# A minibinder at the surface of a Fluviicola DUF3630 protein

The starting design was a 94-residue minibinder that rested mainly by its second and third helices on the target, a DUF3630 family protein from Fluviicola.

Target sequence: MENPIKYSYKLRPGYGSDELLIELDGKDQPDELQTDLILILEQNGFKLTELKDIWQNDEWSFIFRSQQGVVLLSRDTVWDFFFLMGENNQADILKLDEILSKNPLFEKLNVNNSDYQ

Starting design: GRLIEVLVDGDVDLVYDILASALPPYLRGHFARYANEPLKDVETDDKAWLSKQVLKYFSKFLRLSGMDKDISFEWRIIPLEGEDFSVYIRIRFN

Folding the sequences together gives this model.
């Protein structure tokens, strides 16, 4: 039996937007999700360049850089919501979707884009 | 651009109404659901903490909707006597 699925994610638009982002759920293992995401990104050409503790927002923000641009990994430290967003960098979000869809620890959930219009 | 700059009583519903009023109408329902869902079953008497959650969710919602490119948002909770507080809100539109 292969490794059990540990995490889920959605590729979905921002609210009222055609820009895509990735929303992730670590379920009962958010610290492991954070560690696994950082490793996955670094193994796939994304360099962690900065960690910001945005204490006012209860948020840790991990800033990654690739040849294409910048990707931000955000974690809400109260509710453990995670999302990945590009800064004018949709190509890297789509690349990360492909990477995560092939990782046996992750399940890609179905999205109805009209829920975000 | 347009500016909303207010100092208001520490009332979570008042804070929410001010923040929602800054959004275009097509985003208000999304913000309502985004901010309310994690808090609807929370039982607490800490009104300052609740106001902080709504304020931080607005900040995150601006990013999740792309409005952070068009809106600057600042806030501060100002303690008063006892358990009373005020909320400073500043929203600037480009």
């Amino acid at each position: 039996m292969e490794n059990p699925i540990k995490y889920s994610y959605k590729l979905r638009p921002g609210y009222g937007s055609d820009e895509l982002l990735i929303e992730l759920d670590g379920k009962d293992q958010p610290d492991e999700l954070q560690t696994d995401l950082i490793l996955i990104l670094e193994q796939n050409g994304f360099k962690l360049t900065e960690l910001k503790d945005i204490w006012q927002n209860d948020e840790w923000s991990f800033i990654f850089r690739s040849q294409q641009g910048v990707v931000l990994l955000s974690r809400d430290t109260v509710w453990d919501f995670f999302f990945l967003m590009g800064e004018n960098n949709q190509a890297d979000i789509l690349k990360l979707d492909e990477i995560l869809s092939k990782n046996p620890l992750f399940e890609k959930l179905n999205v109805n884009n009209s829920d975000y219009q | 651009g347009r500016l909303i700059e207010v100092l208001v009583d520490g009332d979570v519903d008042l804070v929410y109404d001010i923040l929602a009023s800054a959004l275009p109408p097509y985003l208000r329902g999304h913000f309502a659901r985004y901010a309310n869902e994690p808090l609807k079953d929370v039982e607490t008497d800490d009104k300052a903490w609740l106001s902080k959650q709504v304020l931080k969710y607005f900040s995150k919602f601006l990013r999740l909707s792309g409005m952070d490119k068009d809106i600057s948002f600042e806030w501060r909770i100002i303690p008063l006597e006892g358990e009373d507080f005020s909320v400073y809100i500043r929203i600037r539109f480009n």

The binder's Leu27, His30, Tyr34, Phe61, Leu64 and Ser65 gathered around the target's Tyr15, a loop residue, while its Pro38, Val42 and Tyr57 met Trp79 on another target loop. Along helix 3, binder Lys52, Lys56, Lys60 and Arg63 faced an acidic patch formed by the target's Asp58, Glu59 and Asp76.

All structures and binding outcomes described here were computed, and none was measured in an assay. Each variant was made from the best design so far, the incumbent, and compared with it.

## The acidic patch and the Tyr15 loop

The first variant combined K56F and K60E in helix 3. Both lysines had touched the target's Asn57 and formed salt bridges with its Asp76, and Lys56 also paired with its Asp58. According to the prediction, the changes made the binder far worse at holding the target. No reliable pose emerged, plausibly because two positive charges had been removed, and a negative one added, opposite an acidic surface.

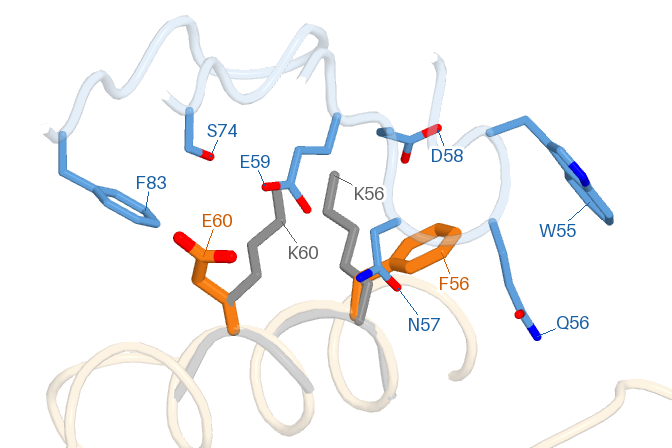
K56F and K60E laid onto the earlier pose, with old side chains gray, new ones orange and target residues, including Asn57, Asp58 and Glu59, blue. Throughout, dashed lines are the polar contacts of just the one model drawn; the text counts only contacts that most of the models share.

F61R replaced a helix 3 ring that lay against the target's Tyr15. The change severely impaired predicted binding. The binder could not be placed with confidence, which suggested that a charged side chain was a poor substitute for aromatic packing.

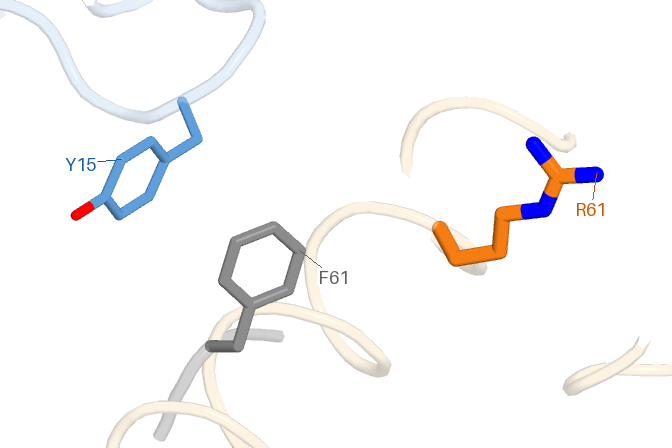
F61R overlaid on the earlier pose beside target Tyr15.

Y34H altered another neighbour of target Tyr15, this time on helix 2. After the change, the binder showed a loss in predicted affinity. His34 still packed against that tyrosine and added a hydrogen bond to it, but binder Tyr57 lost its packing with target Trp79, and binder Ser59 its hydrogen bond to target Asn57. The new bond apparently did not compensate for a smaller ring.

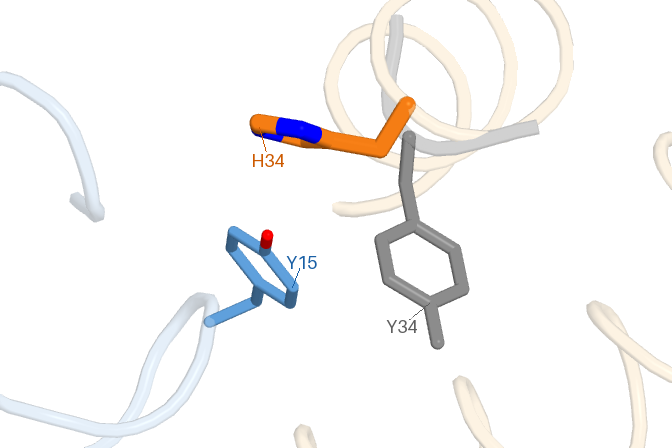
Y34H beside target Tyr15.

F61L exchanged the binder's Phe61, which touched target Tyr15, for an aliphatic side chain. Taken on its own, it appeared to strongly disfavor binding in the model. The pose was again uncertain. With both leucine and arginine faring badly, the position probably needed the size and flat face of a ring, beyond hydrophobicity alone.

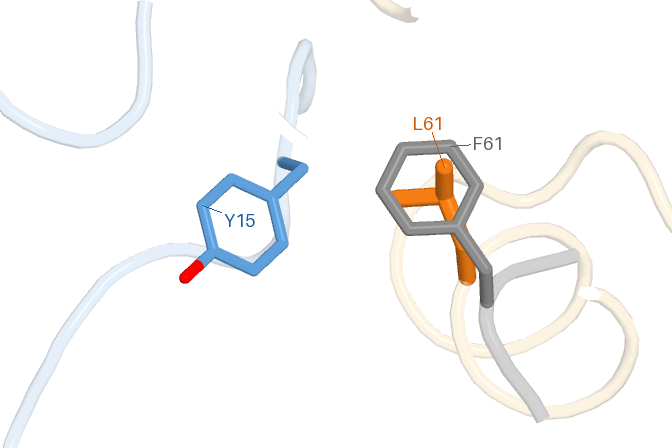
F61L next to target Tyr15.

H30Y, L39F and L64F came together. On helix 2, His30 had contacted the target's Tyr15, Tyr116 and Gln117, and Leu39 had grazed its Trp79; on helix 3, Leu64 had rested against its Tyr15 and Phe83. The changes left the modelled hold far looser than the incumbent's. No dependable complex was obtained. Three larger side chains may have crowded the interface, although none could be singled out.

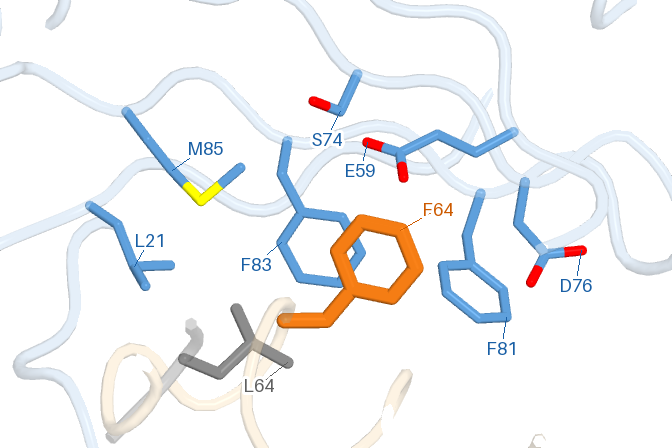
L64F among target residues including Leu21, Phe81, Phe83 and Met85.

L64W changed only that helix 3 leucine, which also shared a backbone hydrogen bond with target Tyr15. By the prediction, it made the binder much worse at holding the target. Its placement was unresolved, perhaps because an indole could not fit where the backbones approached so closely. The starting design remained the incumbent.

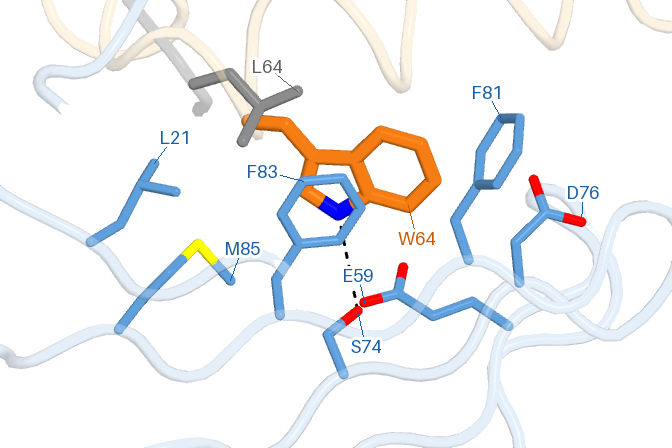
L64W with target Leu21, Phe81, Phe83 and Met85.

## Helix 3 and its surroundings

S59E and K60Y changed adjacent helix 3 residues. Both had been hydrogen-bonded to target Asn57, and the lysine had paired with target Asp76. Together they improved predicted binding, and the variant became the incumbent. Binder Glu59 only brushed target Asn57. Tyr60, however, packed against the target's Glu59, Asp76 and Phe81, with hydrogen bonds to its Asp76 and the backbone of its Asn57 and Asp58. A ring offering both packing and a polar tip may have outweighed the lost salt bridge, though the changes were not tested separately.

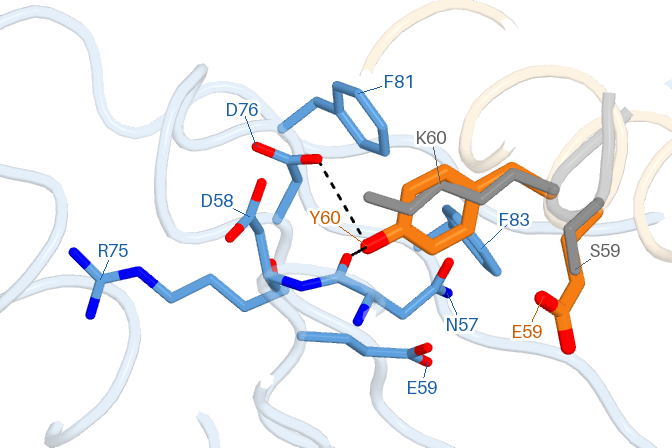
K60Y and S59E with target Asn57, Asp58, Glu59, Asp76 and Phe81.

The next variant carried Y57W, K69L and W75I. Binder Tyr57 had touched target Trp79 and Phe81, the loop residue Lys69 had paired with target Glu19, and Trp75 on strand 2 had contacted target Gln56. Afterwards, the binder showed a large loss in computed affinity. No trustworthy pose remained to show which of these separate sites was responsible.

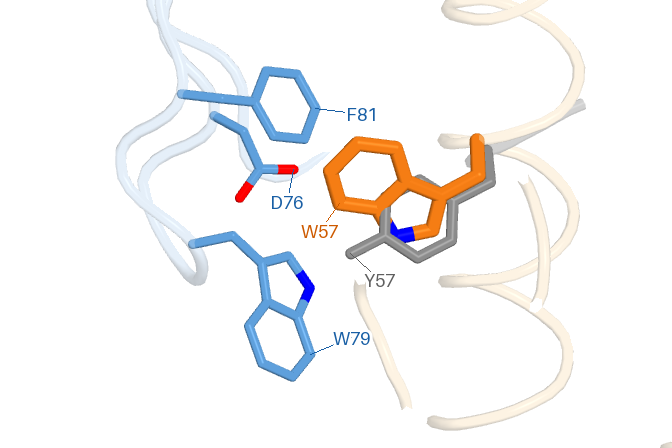
Y57W superimposed on the earlier pose, with target Asp76, Trp79 and Phe81.

H30D and K52H replaced the histidine lying between the target's Tyr15 and its C-terminal residues, and a lysine paired with its Asp58. Taken as a pair, they appeared to strongly disfavor predicted binding. The binder found no clear orientation. Reduced packing at position 30 and a forfeited salt bridge at position 52 were both plausible causes.

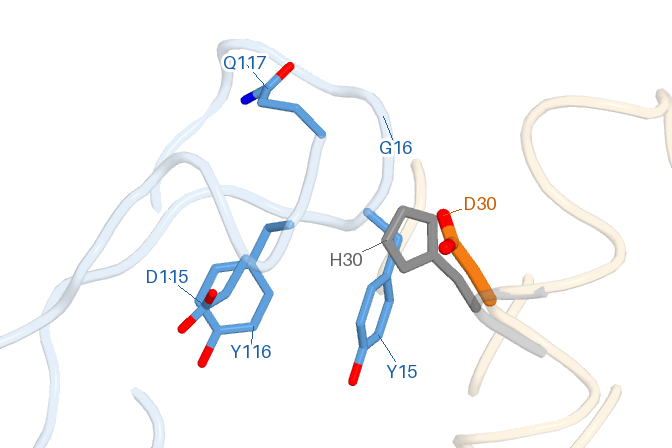
H30D laid onto the earlier pose near target Tyr15, Asp115, Tyr116 and Gln117.

L39K, K56W and F61A altered binder residues touching, respectively, the target's Trp79, acidic patch and Tyr15. They left the predicted hold much looser. The model gave no firm arrangement. Loss of the Phe61 ring might have sufficed, given the earlier substitutions there, but the other changes could also have contributed.

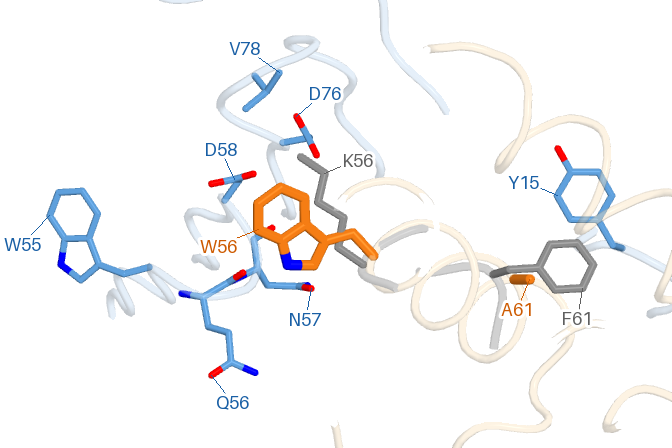
K56W and F61A overlaid on the earlier pose, with target Tyr15, Asn57, Asp58 and Asp76.

K52E, E59Y and K69F replaced the lysines paired with target Asp58 and Glu19, and the binder glutamate that skimmed target Asn57. According to the calculation, they made the binder far worse at holding the target. Tyr59 packed against target Asn57 and hydrogen-bonded to target Glu59, but binder Glu52 and Phe69 made no lasting contact, and Tyr60 lost its hydrogen bonds to target Asn57 and Asp76. The missing salt bridges probably cost more than the new ring supplied.

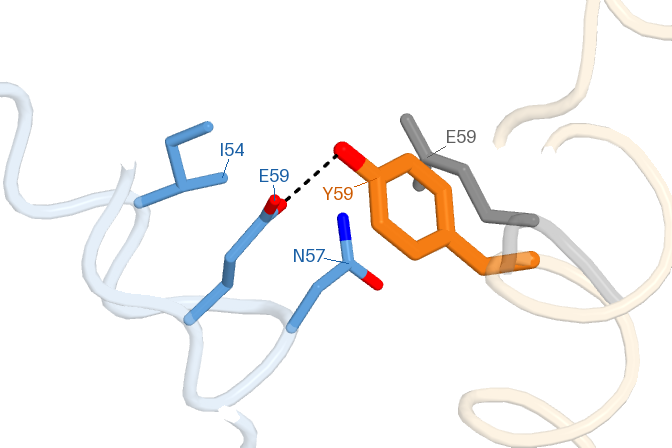
E59Y with the target's Ile54, Asn57 and Glu59.

K56R exchanged the helix 3 lysine bridging target Asp58 and Asp76 for another basic residue. The change improved modelled binding and was carried forward. Arg56 kept both salt bridges, reached target Val78 and hydrogen-bonded to the backbone of target Asn57. Its longer side chain and broad guanidinium group likely engaged more of the patch while preserving the charge.

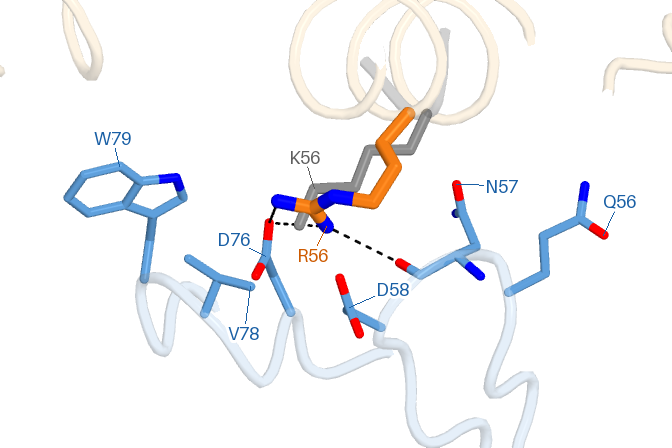
K56R with target Asn57, Asp58, Asp76 and Val78.

## The surface around Trp79 and Phe81

P38A replaced the helix 2 proline resting on target Trp79. After the change, the binder showed a large loss in predicted affinity relative to the incumbent. No convincing pose was found; alanine may have offered too little surface to this aromatic region.

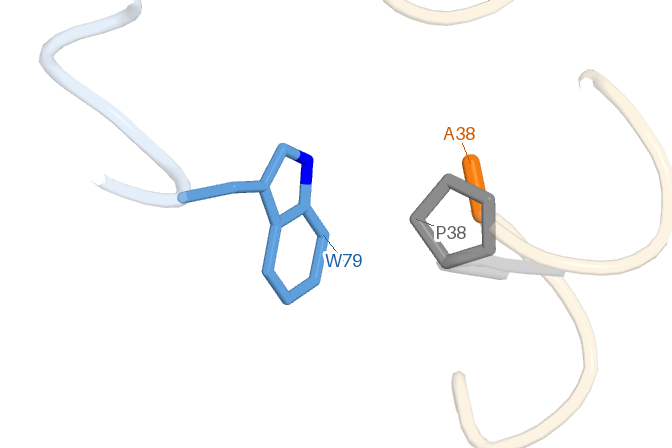
P38A superimposed on the earlier pose beside target Trp79.

P38K, Y57F and E59S were then combined. The proline and tyrosine had packed against target Trp79, the tyrosine also hydrogen-bonding to it, while binder Glu59 had touched target Asn57. Taken together, the changes appeared to favor binding in the model, and all three entered the incumbent. Lys38 lay against target Phe81, Phe57 stayed on target Trp79, and the restored Ser59 scarcely reached target Asn57. Binder Leu39 and Gln53 gained packing with Trp79 as binder Val42 lost it. Neither the proline nor the tyrosine hydroxyl was indispensable in this combination, and lysine's long hydrocarbon stem may have provided contact that alanine could not.

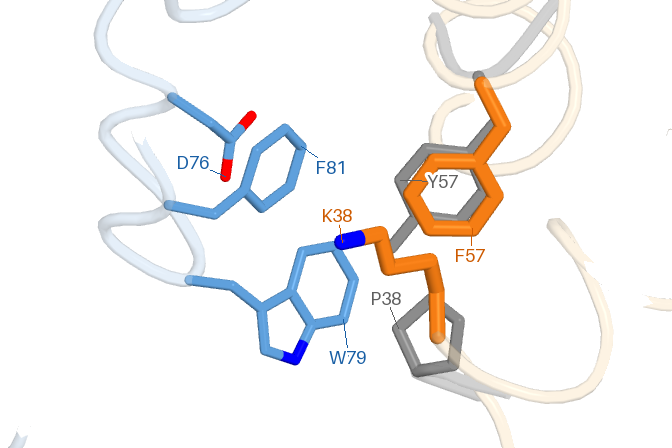
P38K and Y57F with target Asp76, Trp79 and Phe81.

## The acidic patch and its hydrophobic border

K38Y, R56S and R63K changed the binder lysine on target Phe81, the arginine spanning target Asp58 and Asp76, and the arginine paired with target Glu59. They left the computed hold far looser. Tyr38 touched target Trp79 and Phe81, and Lys63 preserved its salt bridge, but Ser56 retained only a glancing contact with target Asn57. The loss of Arg56's network was the likeliest explanation, although it was not isolated.

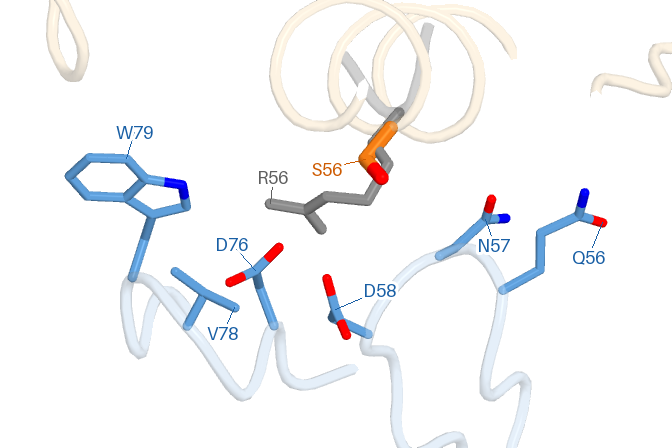
R56S with target Asn57, Asp58, Asp76 and Val78.

R56W and L64I replaced that same bridging arginine at position 56 and the leucine nestled against target Tyr15, Leu21 and Phe83. According to the prediction, the binder became much worse at holding the target. Its position could not be established. Tryptophan could not form the salt bridges, and β-branched isoleucine may have fitted the helix or its packing site poorly.

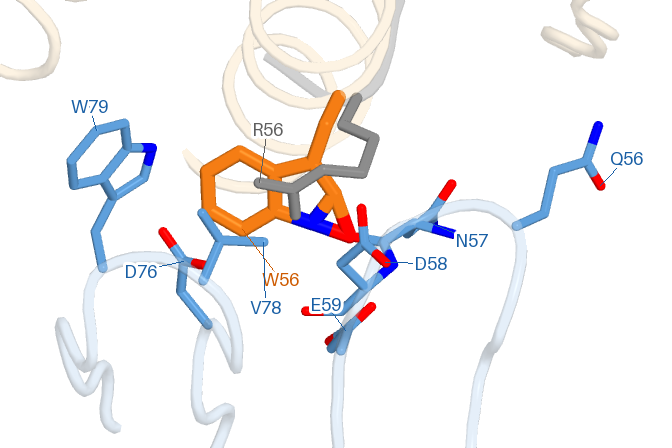
R56W near target Asn57, Asp58, Asp76 and Trp79.

R63E reversed the charge of the helix 3 residue paired with target Glu59. It impaired predicted binding. Binder Glu63 remained near that glutamate, so attraction had probably given way to repulsion.

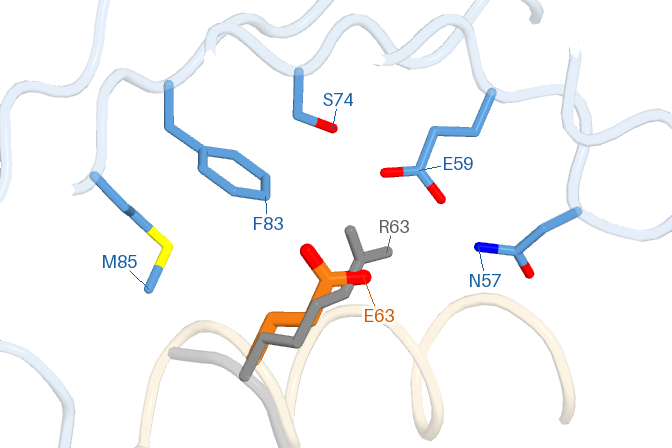
R63E with target Asn57, Glu59 and Phe83.

I18A, Y34F and Y60R involved three binder helices. Ile18 had made no persistent target contact, Tyr34 had touched target Tyr15, and Tyr60 had lain across target Glu59, Asp76, Phe81 and Phe83. After these changes, the binder showed a loss in expected affinity. Phe34 kept its packing, and Arg60 formed salt bridges with target Glu59 and Asp76 and a hydrogen bond to target Ser74, while binder Leu64 parted from target Leu21. These contacts did not clearly explain the decline.

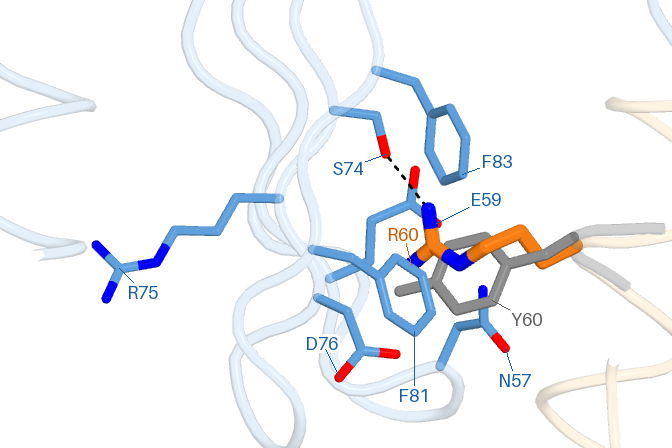
Y60R with target Glu59, Ser74, Asp76, Phe81 and Phe83.

## The interface as a whole

The best design carried P38K, K56R, Y57F and K60Y, with position 59 back at serine. Its predicted binding was far better than that of the starting design, and its interface was modelled with confidence.

Final design: GRLIEVLVDGDVDLVYDILASALPPYLRGHFARYANEKLKDVETDDKAWLSKQVLRFFSYFLRLSGMDKDISFEWRIIPLEGEDFSVYIRIRFN

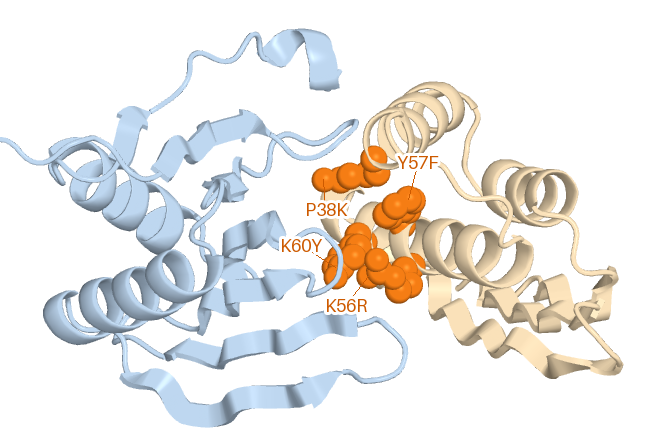
The final complex, with the target pale blue, the binder pale orange and side chains that differ from the start as orange spheres.

The predictions favored a binder that enclosed the target's Tyr15 with His30, Tyr34, Phe61 and Leu64. Single changes supported a phenyl ring at 61, tyrosine over histidine at 34, and leucine over the bulkier tryptophan at 64. Around the target's Trp79 and Phe81, the favored design packed with Lys38, Leu39, Trp49, Gln53 and Phe57.

Opposite the acidic patch, the predictions favored positive side chains at binder positions 56 and 63, and probably 52, with arginine preferred to lysine at 56. Position 60, where the target's acidic and aromatic surfaces met, appeared best served by tyrosine, although it was only changed in combination. The changes to avoid were acidic residues facing the patch, loss of the charge at 56 or the ring at 61, added bulk at 64, and alanine at 38.